The target is a LexA family protein from Pseudomonadota.

Target sequence: MTYGLTARQHHCLSSIRDHVERTGVPPSYDELCVALDVASKATVHRLIKALEERGHITRLVHHARSIALVDQAASSVNERVVA

Starting nanobody (both chains are numbered sequentially): QVQLVESGGGSVQAGGSLRLSCAASGNTSSINLFGWFRQAPGKEREGVAALFIPLNKTYYADSVKGRFTVSLDNAKNTVYLQMNSLKPEDTALYYCAARSRGIRGLPYRPEGYNYWGQGTQVTVSA

Folding the sequences together gives this model.
Amino acid sequence: MTYGLTARQHHCLSSIRDHVERTGVPPSYDELCVALDVASKATVHRLIKALEERGHITRLVHHARSIALVDQAASSVNERVVA
Amino acid sequence: QVQLVESGGGSVQAGGSLRLSCAASGNTSSINLFGWFRQAPGKEREGVAALFIPLNKTYYADSVKGRFTVSLDNAKNTVYLQMNSLKPEDTALYYCAARSRGIRGLPYRPEGYNYWGQGTQVTVSA
């Protein structure tokens, strides 16, 4: 489910999907800064939080590459994080 | 417009070192990412190293990490690639690339760069 995403949120999600598709692993937060052309890791952290809250990704505790796509074959509305 | 000119390529024996230079000229104030790519015969162009200026962060392909170092001399608008412990598999045509602010893409993907040099050949003999 991608409706309601800002352009930057959409680009962030697309960058994550492309990286996973091509490499089998998620991008690092630093790589996302380059991918999105942003000079702030705080901006990337906010984008990742927004994508997690909307159910597009989860975070893997204790992993260097902590981002994981939710249902890589299909999106799921049941995986949204409740604050 | 930005022009990129590489230099420093050549032939070396395995285990040797080379330093590539990439002089940038023109409207360089908009550049916020420099990248080094290489292409061996019959292979796709691959990202080797990159420097993201806003965060002063460097990125390296796993195959060169610990052996190659990218750096920038702001006074000369020149990007360097120091290549140590060279191996025959490092033989390729090496390209300098740059990206203007506002363009997006991962640092190792050619699609994220809008200026390219003509390349300089590096040949590493066994």

All structures and binding effects described here are computed, and none has been measured.

## Mutant 1: Gly102Phe

In the binder's CDR3, Gly102 hydrogen-bonds through its backbone to target Asp37. With phenylalanine here, the nanobody is predicted to bind more weakly and has no reliable docking position. A large ring probably cannot fit where the backbone approaches the target so closely. The starting design remains the parent sequence.

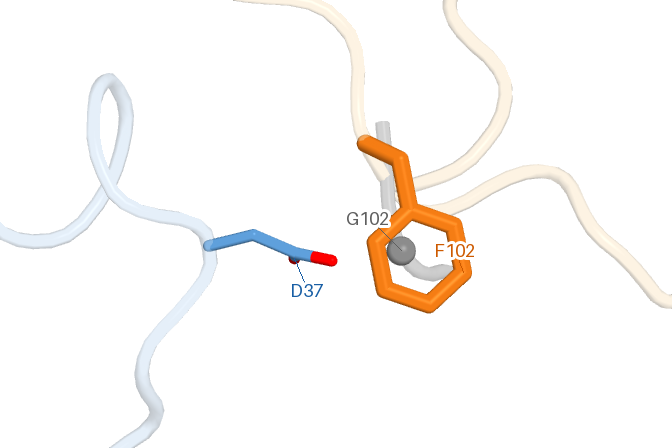
Gly102Phe beside target Asp37, with the old side chain gray, the new one orange and target residues blue. Only one of the repeated predictions is pictured each time, with dashes for its possible hydrogen bonds; the text goes by what most predictions agree on, which may be fewer bonds.

## Mutant 2: Arg101Lys and Gly102Phe

Gly102Phe is now paired with a mutation at neighboring Arg101, which only grazes target Asp37. The pair is predicted to be harmful, again leaving the pose uncertain. Lysine evidently does not make up for the phenylalanine, and neither is kept.

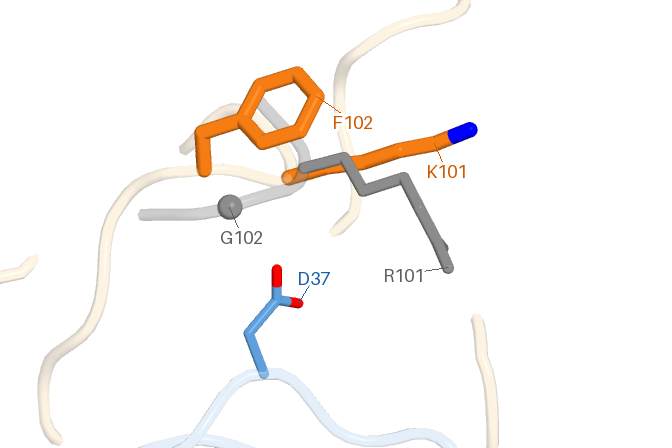
Arg101Lys and Gly102Phe with target Asp37.

## Mutant 3: Asn32Trp

Asn32, in CDR1, hydrogen-bonds to target Asp37. With tryptophan, the modelled interface improves greatly. The new ring lies against target Asp37, Val38 and Ala39, and covering this loop is likely worth more than the hydrogen bond. Binder Arg101 and Arg109 also gain salt bridges to target Asp37 and Asp18, respectively, while binder Phe52 loses touch with Asp37. This mutant becomes the parent sequence.

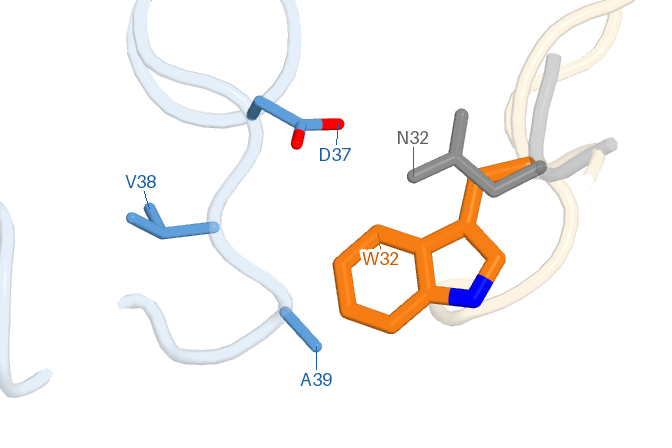
Asn32Trp with target Asp37, Val38 and Ala39.

## Mutant 4: Gly105Arg

Gly105 in CDR3 shares a backbone-to-backbone hydrogen bond with target Ala35. The arginine mutant is predicted to bind far more weakly and is discarded. It finds no convincing pose, perhaps because a long side chain keeps the two backbones apart.

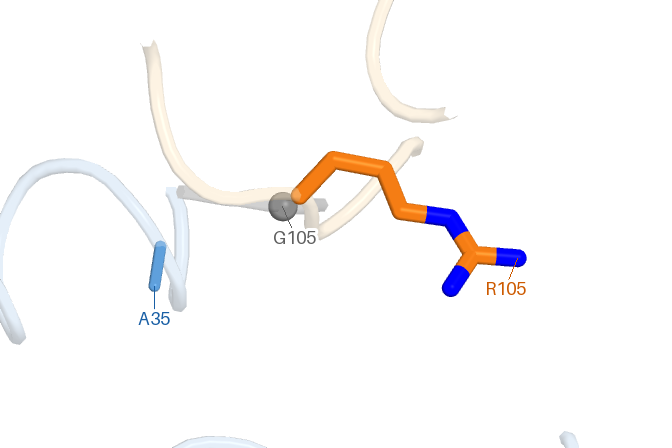
Gly105Arg with target Ala35.

## Mutant 5: Pro107Gly

Pro107, also in CDR3, rests on target Val34. Replacing it with glycine is predicted to be very harmful, and the complex cannot be placed with confidence. Glycine removes the nonpolar side chain and probably loosens the loop. Proline stays.

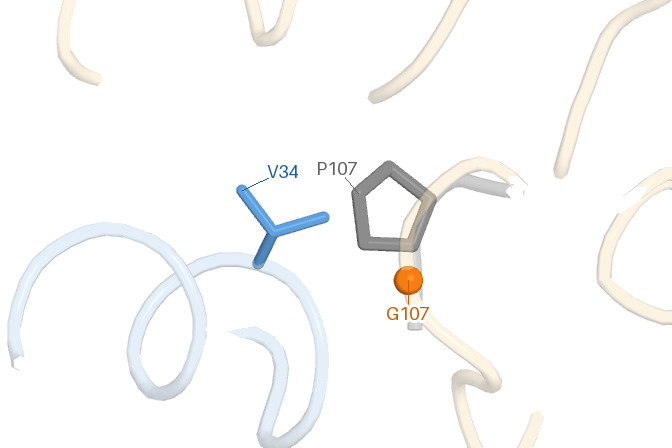
Pro107Gly with target Val34.

## Mutant 6: Tyr108Arg

The binder's Tyr108 lies against target His19 and hydrogen-bonds to it. With arginine, the modelled interface deteriorates. Arg108 makes no lasting contact, and binder Arg109 loses its salt bridge to target Asp18, although binder Glu111 gains one to target Arg22. Arginine seems unable to reproduce tyrosine's fit against the histidine, so the parent sequence stands.

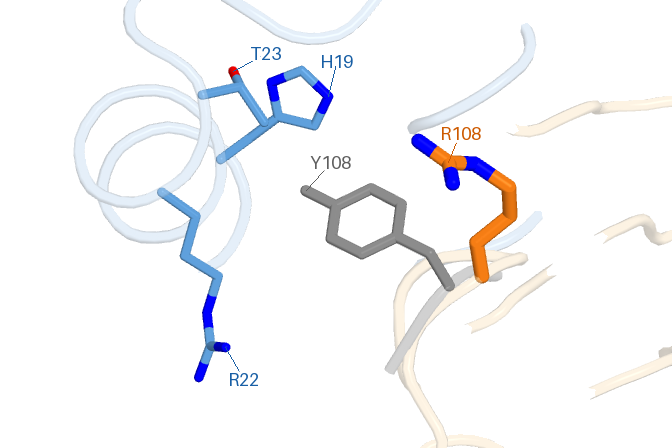
Tyr108Arg with target His19, Arg22 and Thr23.

## Mutant 7: Leu33Ile and Phe52Pro

Leu33 in CDR1 touches target Val34, while Phe52 in CDR2 covers target Cys33, Val34 and Val38. The double mutant is predicted to bind much more weakly, with no dependable pose, and is dropped. Losing the aromatic ring from this hydrophobic patch is a plausible cause, but isoleucine's different branching may also contribute.

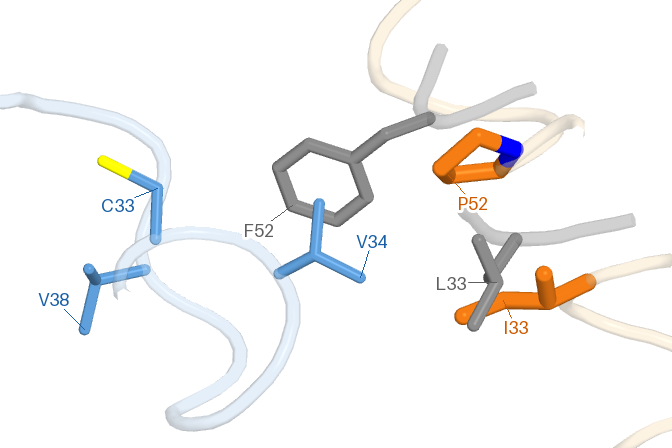
Leu33Ile and Phe52Pro with target Cys33, Val34 and Val38.

## Mutant 8: Lys57His

Lys57 in CDR2 lies against target Asp30 and forms a salt bridge with it, but also sits near the positive charge of target Lys41. Histidine here is predicted to be helpful. It packs against target Asp30 and Val34, and relief of the repulsion may outweigh the lost salt bridge.

Elsewhere, binder Leu55 reaches target Asp30 and binder Tyr108 reaches target Arg22, while binder Tyr59 gives up its contacts with target Glu31, Val34 and the Asp30 backbone. His57 joins Trp32 in the parent sequence.

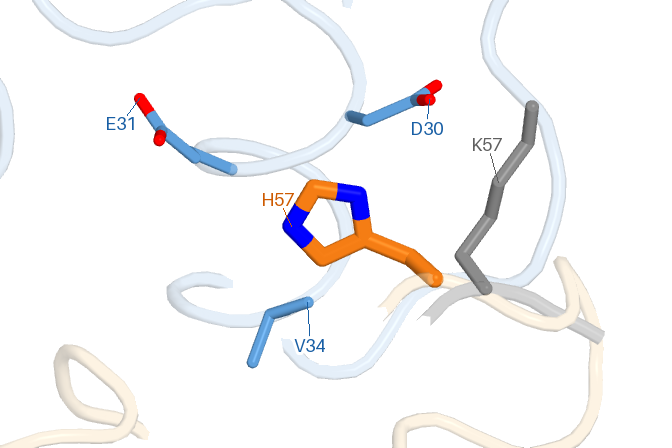
Lys57His with target Asp30, Glu31 and Val34.

## Mutant 9: Gly102Leu and Tyr108Arg

In the parent sequence, Gly102 bonds to target Asp37, and Tyr108 contacts target His19 and Arg22. Changing both makes the modelled interface deteriorate sharply, leaving no trustworthy pose. Arg108 was already unfavorable alone, and leucine may crowd position 102 as phenylalanine seemed to. Neither is kept.

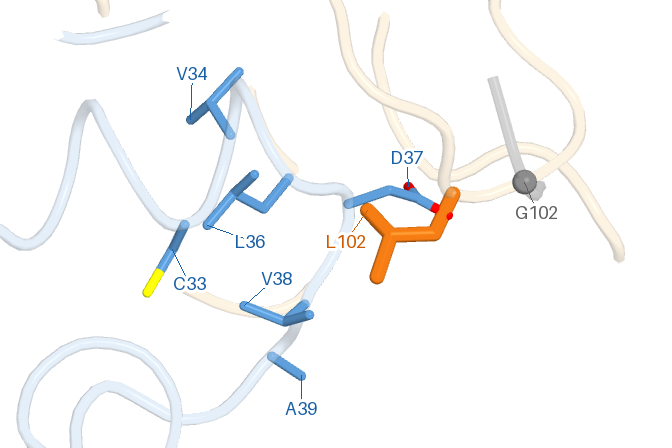
Gly102Leu, laid onto the parent's pose, with target Cys33, Val34 and Leu36 through Ala39.

## Mutant 10: Ile103Asp and Arg109Asn

In CDR3, Ile103 just brushes target Asp37, and Arg109 forms a salt bridge with target Asp18 while lying near target Arg22. Together the mutations are predicted to be very harmful, and they are discarded. The docking becomes uncertain, possibly because one puts a negative charge near Asp37 and the other removes the salt bridge. Their effects cannot be separated.

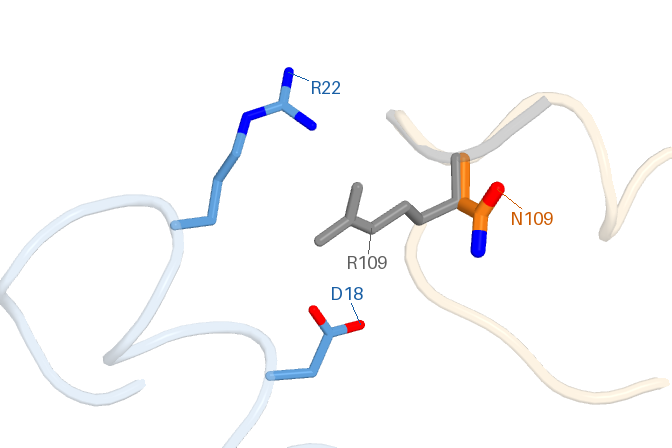
Arg109Asn, laid onto the parent's pose, with target Asp18 and Arg22.

## Mutant 11: Leu33Tyr

This mutation enlarges the binder's Leu33, which sits against target Val34. Predicted binding is far weaker, and no clear pose emerges. The space beside the valine may be too tight for a tyrosine ring, so leucine is retained.

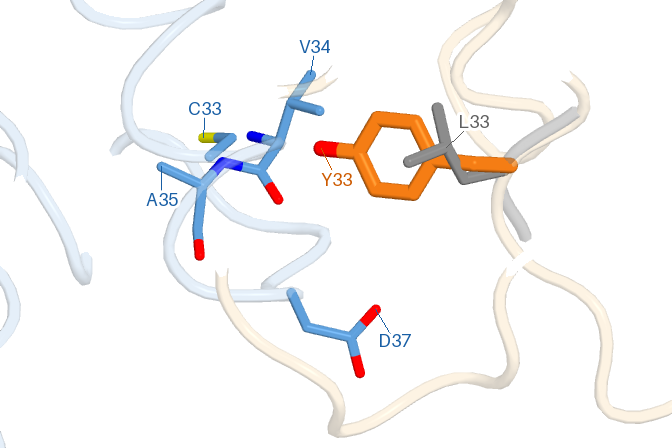
Leu33Tyr, laid onto the parent's pose, with target Cys33, Val34, Ala35 and Asp37.

## Mutant 12: Tyr108Phe

Tyr108 hydrogen-bonds to target His19 and leans on both His19 and Arg22. Removing its hydroxyl is predicted to weaken binding. Phe108 holds no steady contact, which suggests that the hydrogen bond keeps the ring in place. CDR2 contacts also shuffle, with Tyr59 returning to target Asp30 and His57 leaving target Val34. The parent sequence keeps its tyrosine.

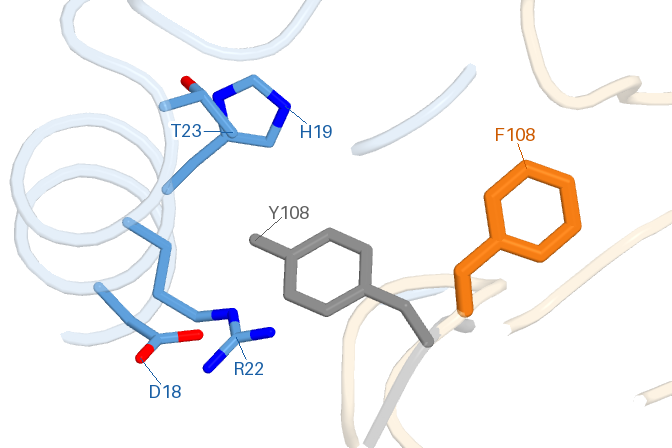
Tyr108Phe with target Asp18, His19, Arg22 and Thr23.

## Mutant 13: Trp32Asn

Binder Trp32, which covers target Asp37, Val38 and Ala39, reverts to asparagine. The modelled interface deteriorates greatly. Asn32 recovers its hydrogen bond to Asp37 but not the broad packing, and binder Arg101 stops packing against that aspartate. This supports the idea that coverage matters most here, and Trp32 stays.

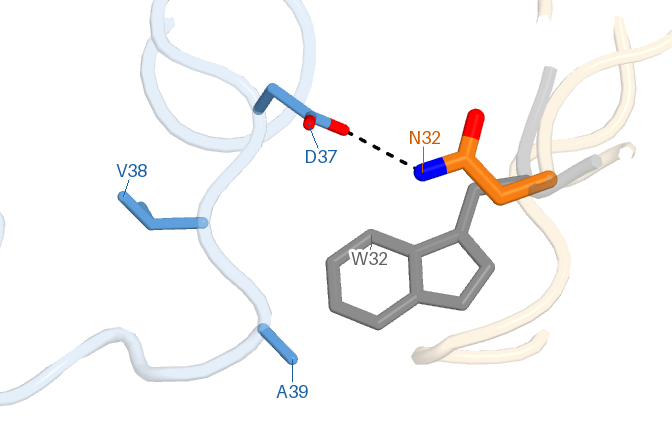
Trp32Asn with target Asp37, Val38 and Ala39.

## Mutant 14: Pro107Glu

Glutamate replaces the CDR3 proline that touches target Val34. The mutant is predicted to bind far more weakly, has no settled pose and is set aside. A negative charge is probably ill suited to a spot beside the valine and near target Glu31.

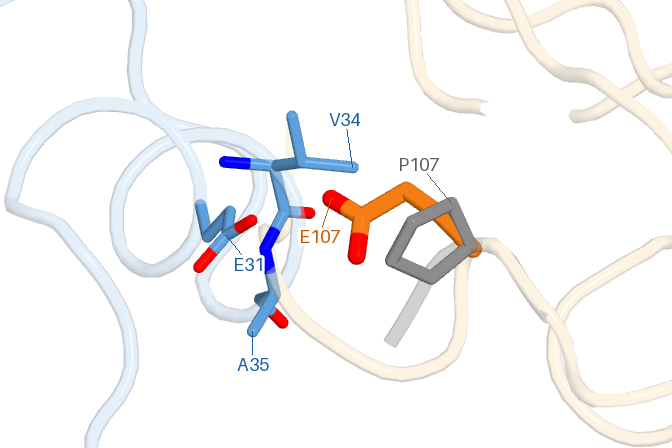
Pro107Glu, laid onto the parent's pose, with target Glu31, Val34 and Ala35.

## Mutant 15: Trp32Ser and Arg104Gly

Trp32 spans target Asp37 to Ala39, and Arg104 in CDR3 lies along target His11 and Leu36. Shrinking both is predicted to be very harmful, and the pose is no longer reliable. Losing the tryptophan could be enough to explain this, so the share due to Arg104Gly is unknown. The parent sequence is unchanged.

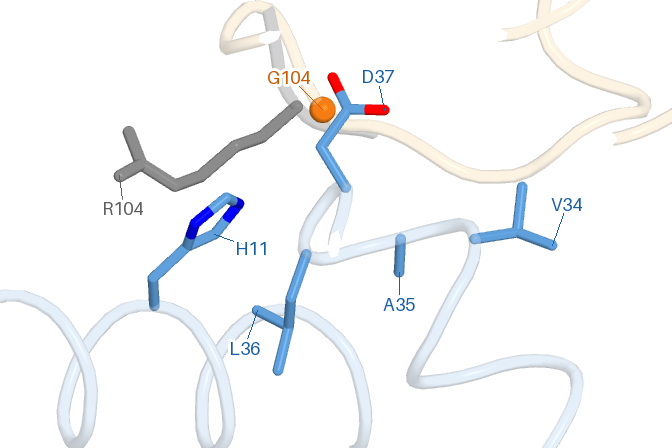
Arg104Gly with target His11 and Val34 through Asp37.

## Mutant 16: Leu106Phe and Pro107Ala

In CDR3, Leu106 touches target Asp18, His19 and Ala35, while Pro107 rests on target Val34. This mutant is predicted to bind more tightly. Phe106 nestles among target Ser15, His19, Pro27, Glu31, Leu32 and Ala35, whereas Ala107 only skims Val34. Binder Arg109 now packs against target Arg22, while binder Leu55 and His57 leave target Asp30 and Val34, respectively.

Fuller packing by the ring is a plausible explanation, and alanine may be tolerated because it is uncharged and less flexible than glycine. Neither mutation was tried alone, so the credit belongs to the pair, and both enter the parent sequence.

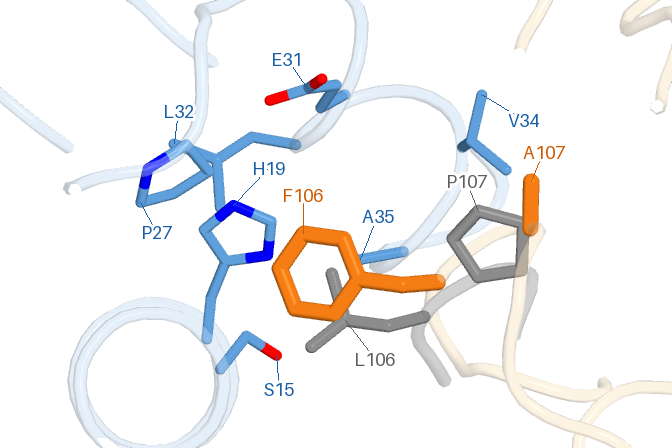
Leu106Phe and Pro107Ala with target Ser15, His19, Pro27, Glu31, Leu32, Val34 and Ala35.

## Mutant 17: Leu33Asn

Binder Leu33, still against target Val34, becomes a polar residue of similar size. The modelled interface deteriorates markedly, with no credible pose, and the mutation is dropped. Taken with the tyrosine result, this suggests that the position needs both leucine's fit and its hydrophobicity.

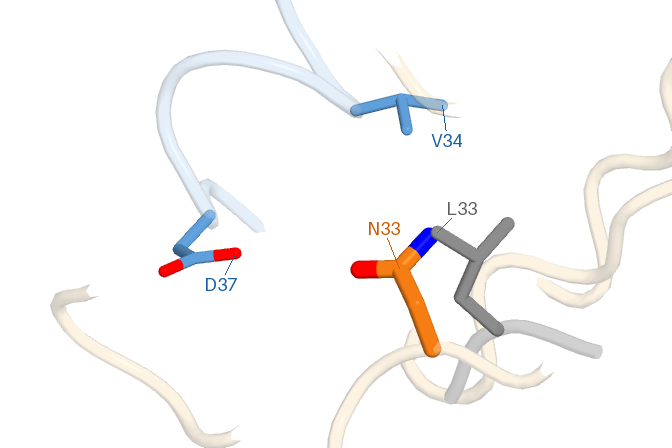
Leu33Asn with target Val34 and Asp37.

## The resulting design

The best design is mutant 16, which carries Asn32Trp, Lys57His, Leu106Phe and Pro107Ala. It has a confidently modelled interface and is predicted to bind far more tightly than the starting nanobody.

Final sequence: QVQLVESGGGSVQAGGSLRLSCAASGNTSSIWLFGWFRQAPGKEREGVAALFIPLNHTYYADSVKGRFTVSLDNAKNTVYLQMNSLKPEDTALYYCAARSRGIRGFAYRPEGYNYWGQGTQVTVSA

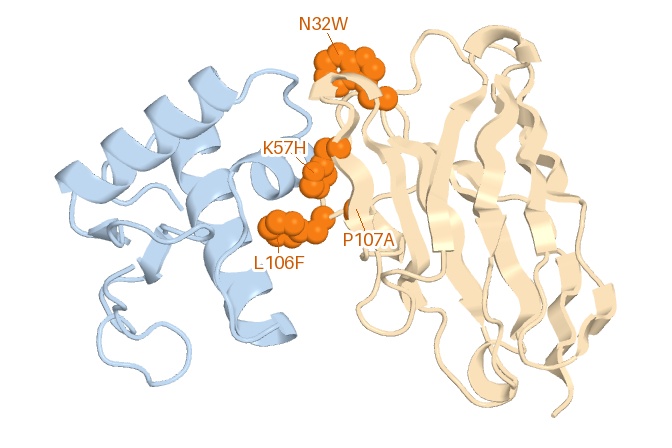
The final complex, with the target pale blue, the binder pale orange and side chains that differ from the start as orange spheres.

## What this target wants

The predictions favor broad packing over the target's loop at Asp37 to Ala39, best supplied here by tryptophan at binder position 32. Around target Val34 they favor hydrophobic side chains: the binder keeps Leu33 and Phe52, and larger or polar replacements at 33 fare badly. Phenylalanine at 106, paired with alanine at 107, suits the hollow between target His19 and Leu32. Near target Asp30 and Lys41, histidine is preferred to lysine at binder position 57.

The favored polar contacts come from CDR3. Gly102 and Gly105 bring the backbone up to target Asp37 and Ala35, and the Tyr108 hydroxyl engages target His19. Binder Arg99 and Arg101 pair with target Asp37, Arg109 with target Asp18, and Arg104 with target His11, though none of these arginines was mutated alone.

The predictions argue against bulky side chains at binder positions 102 and 105, small ones at 32, glycine or glutamate at 107, and giving up the tyrosine at 108.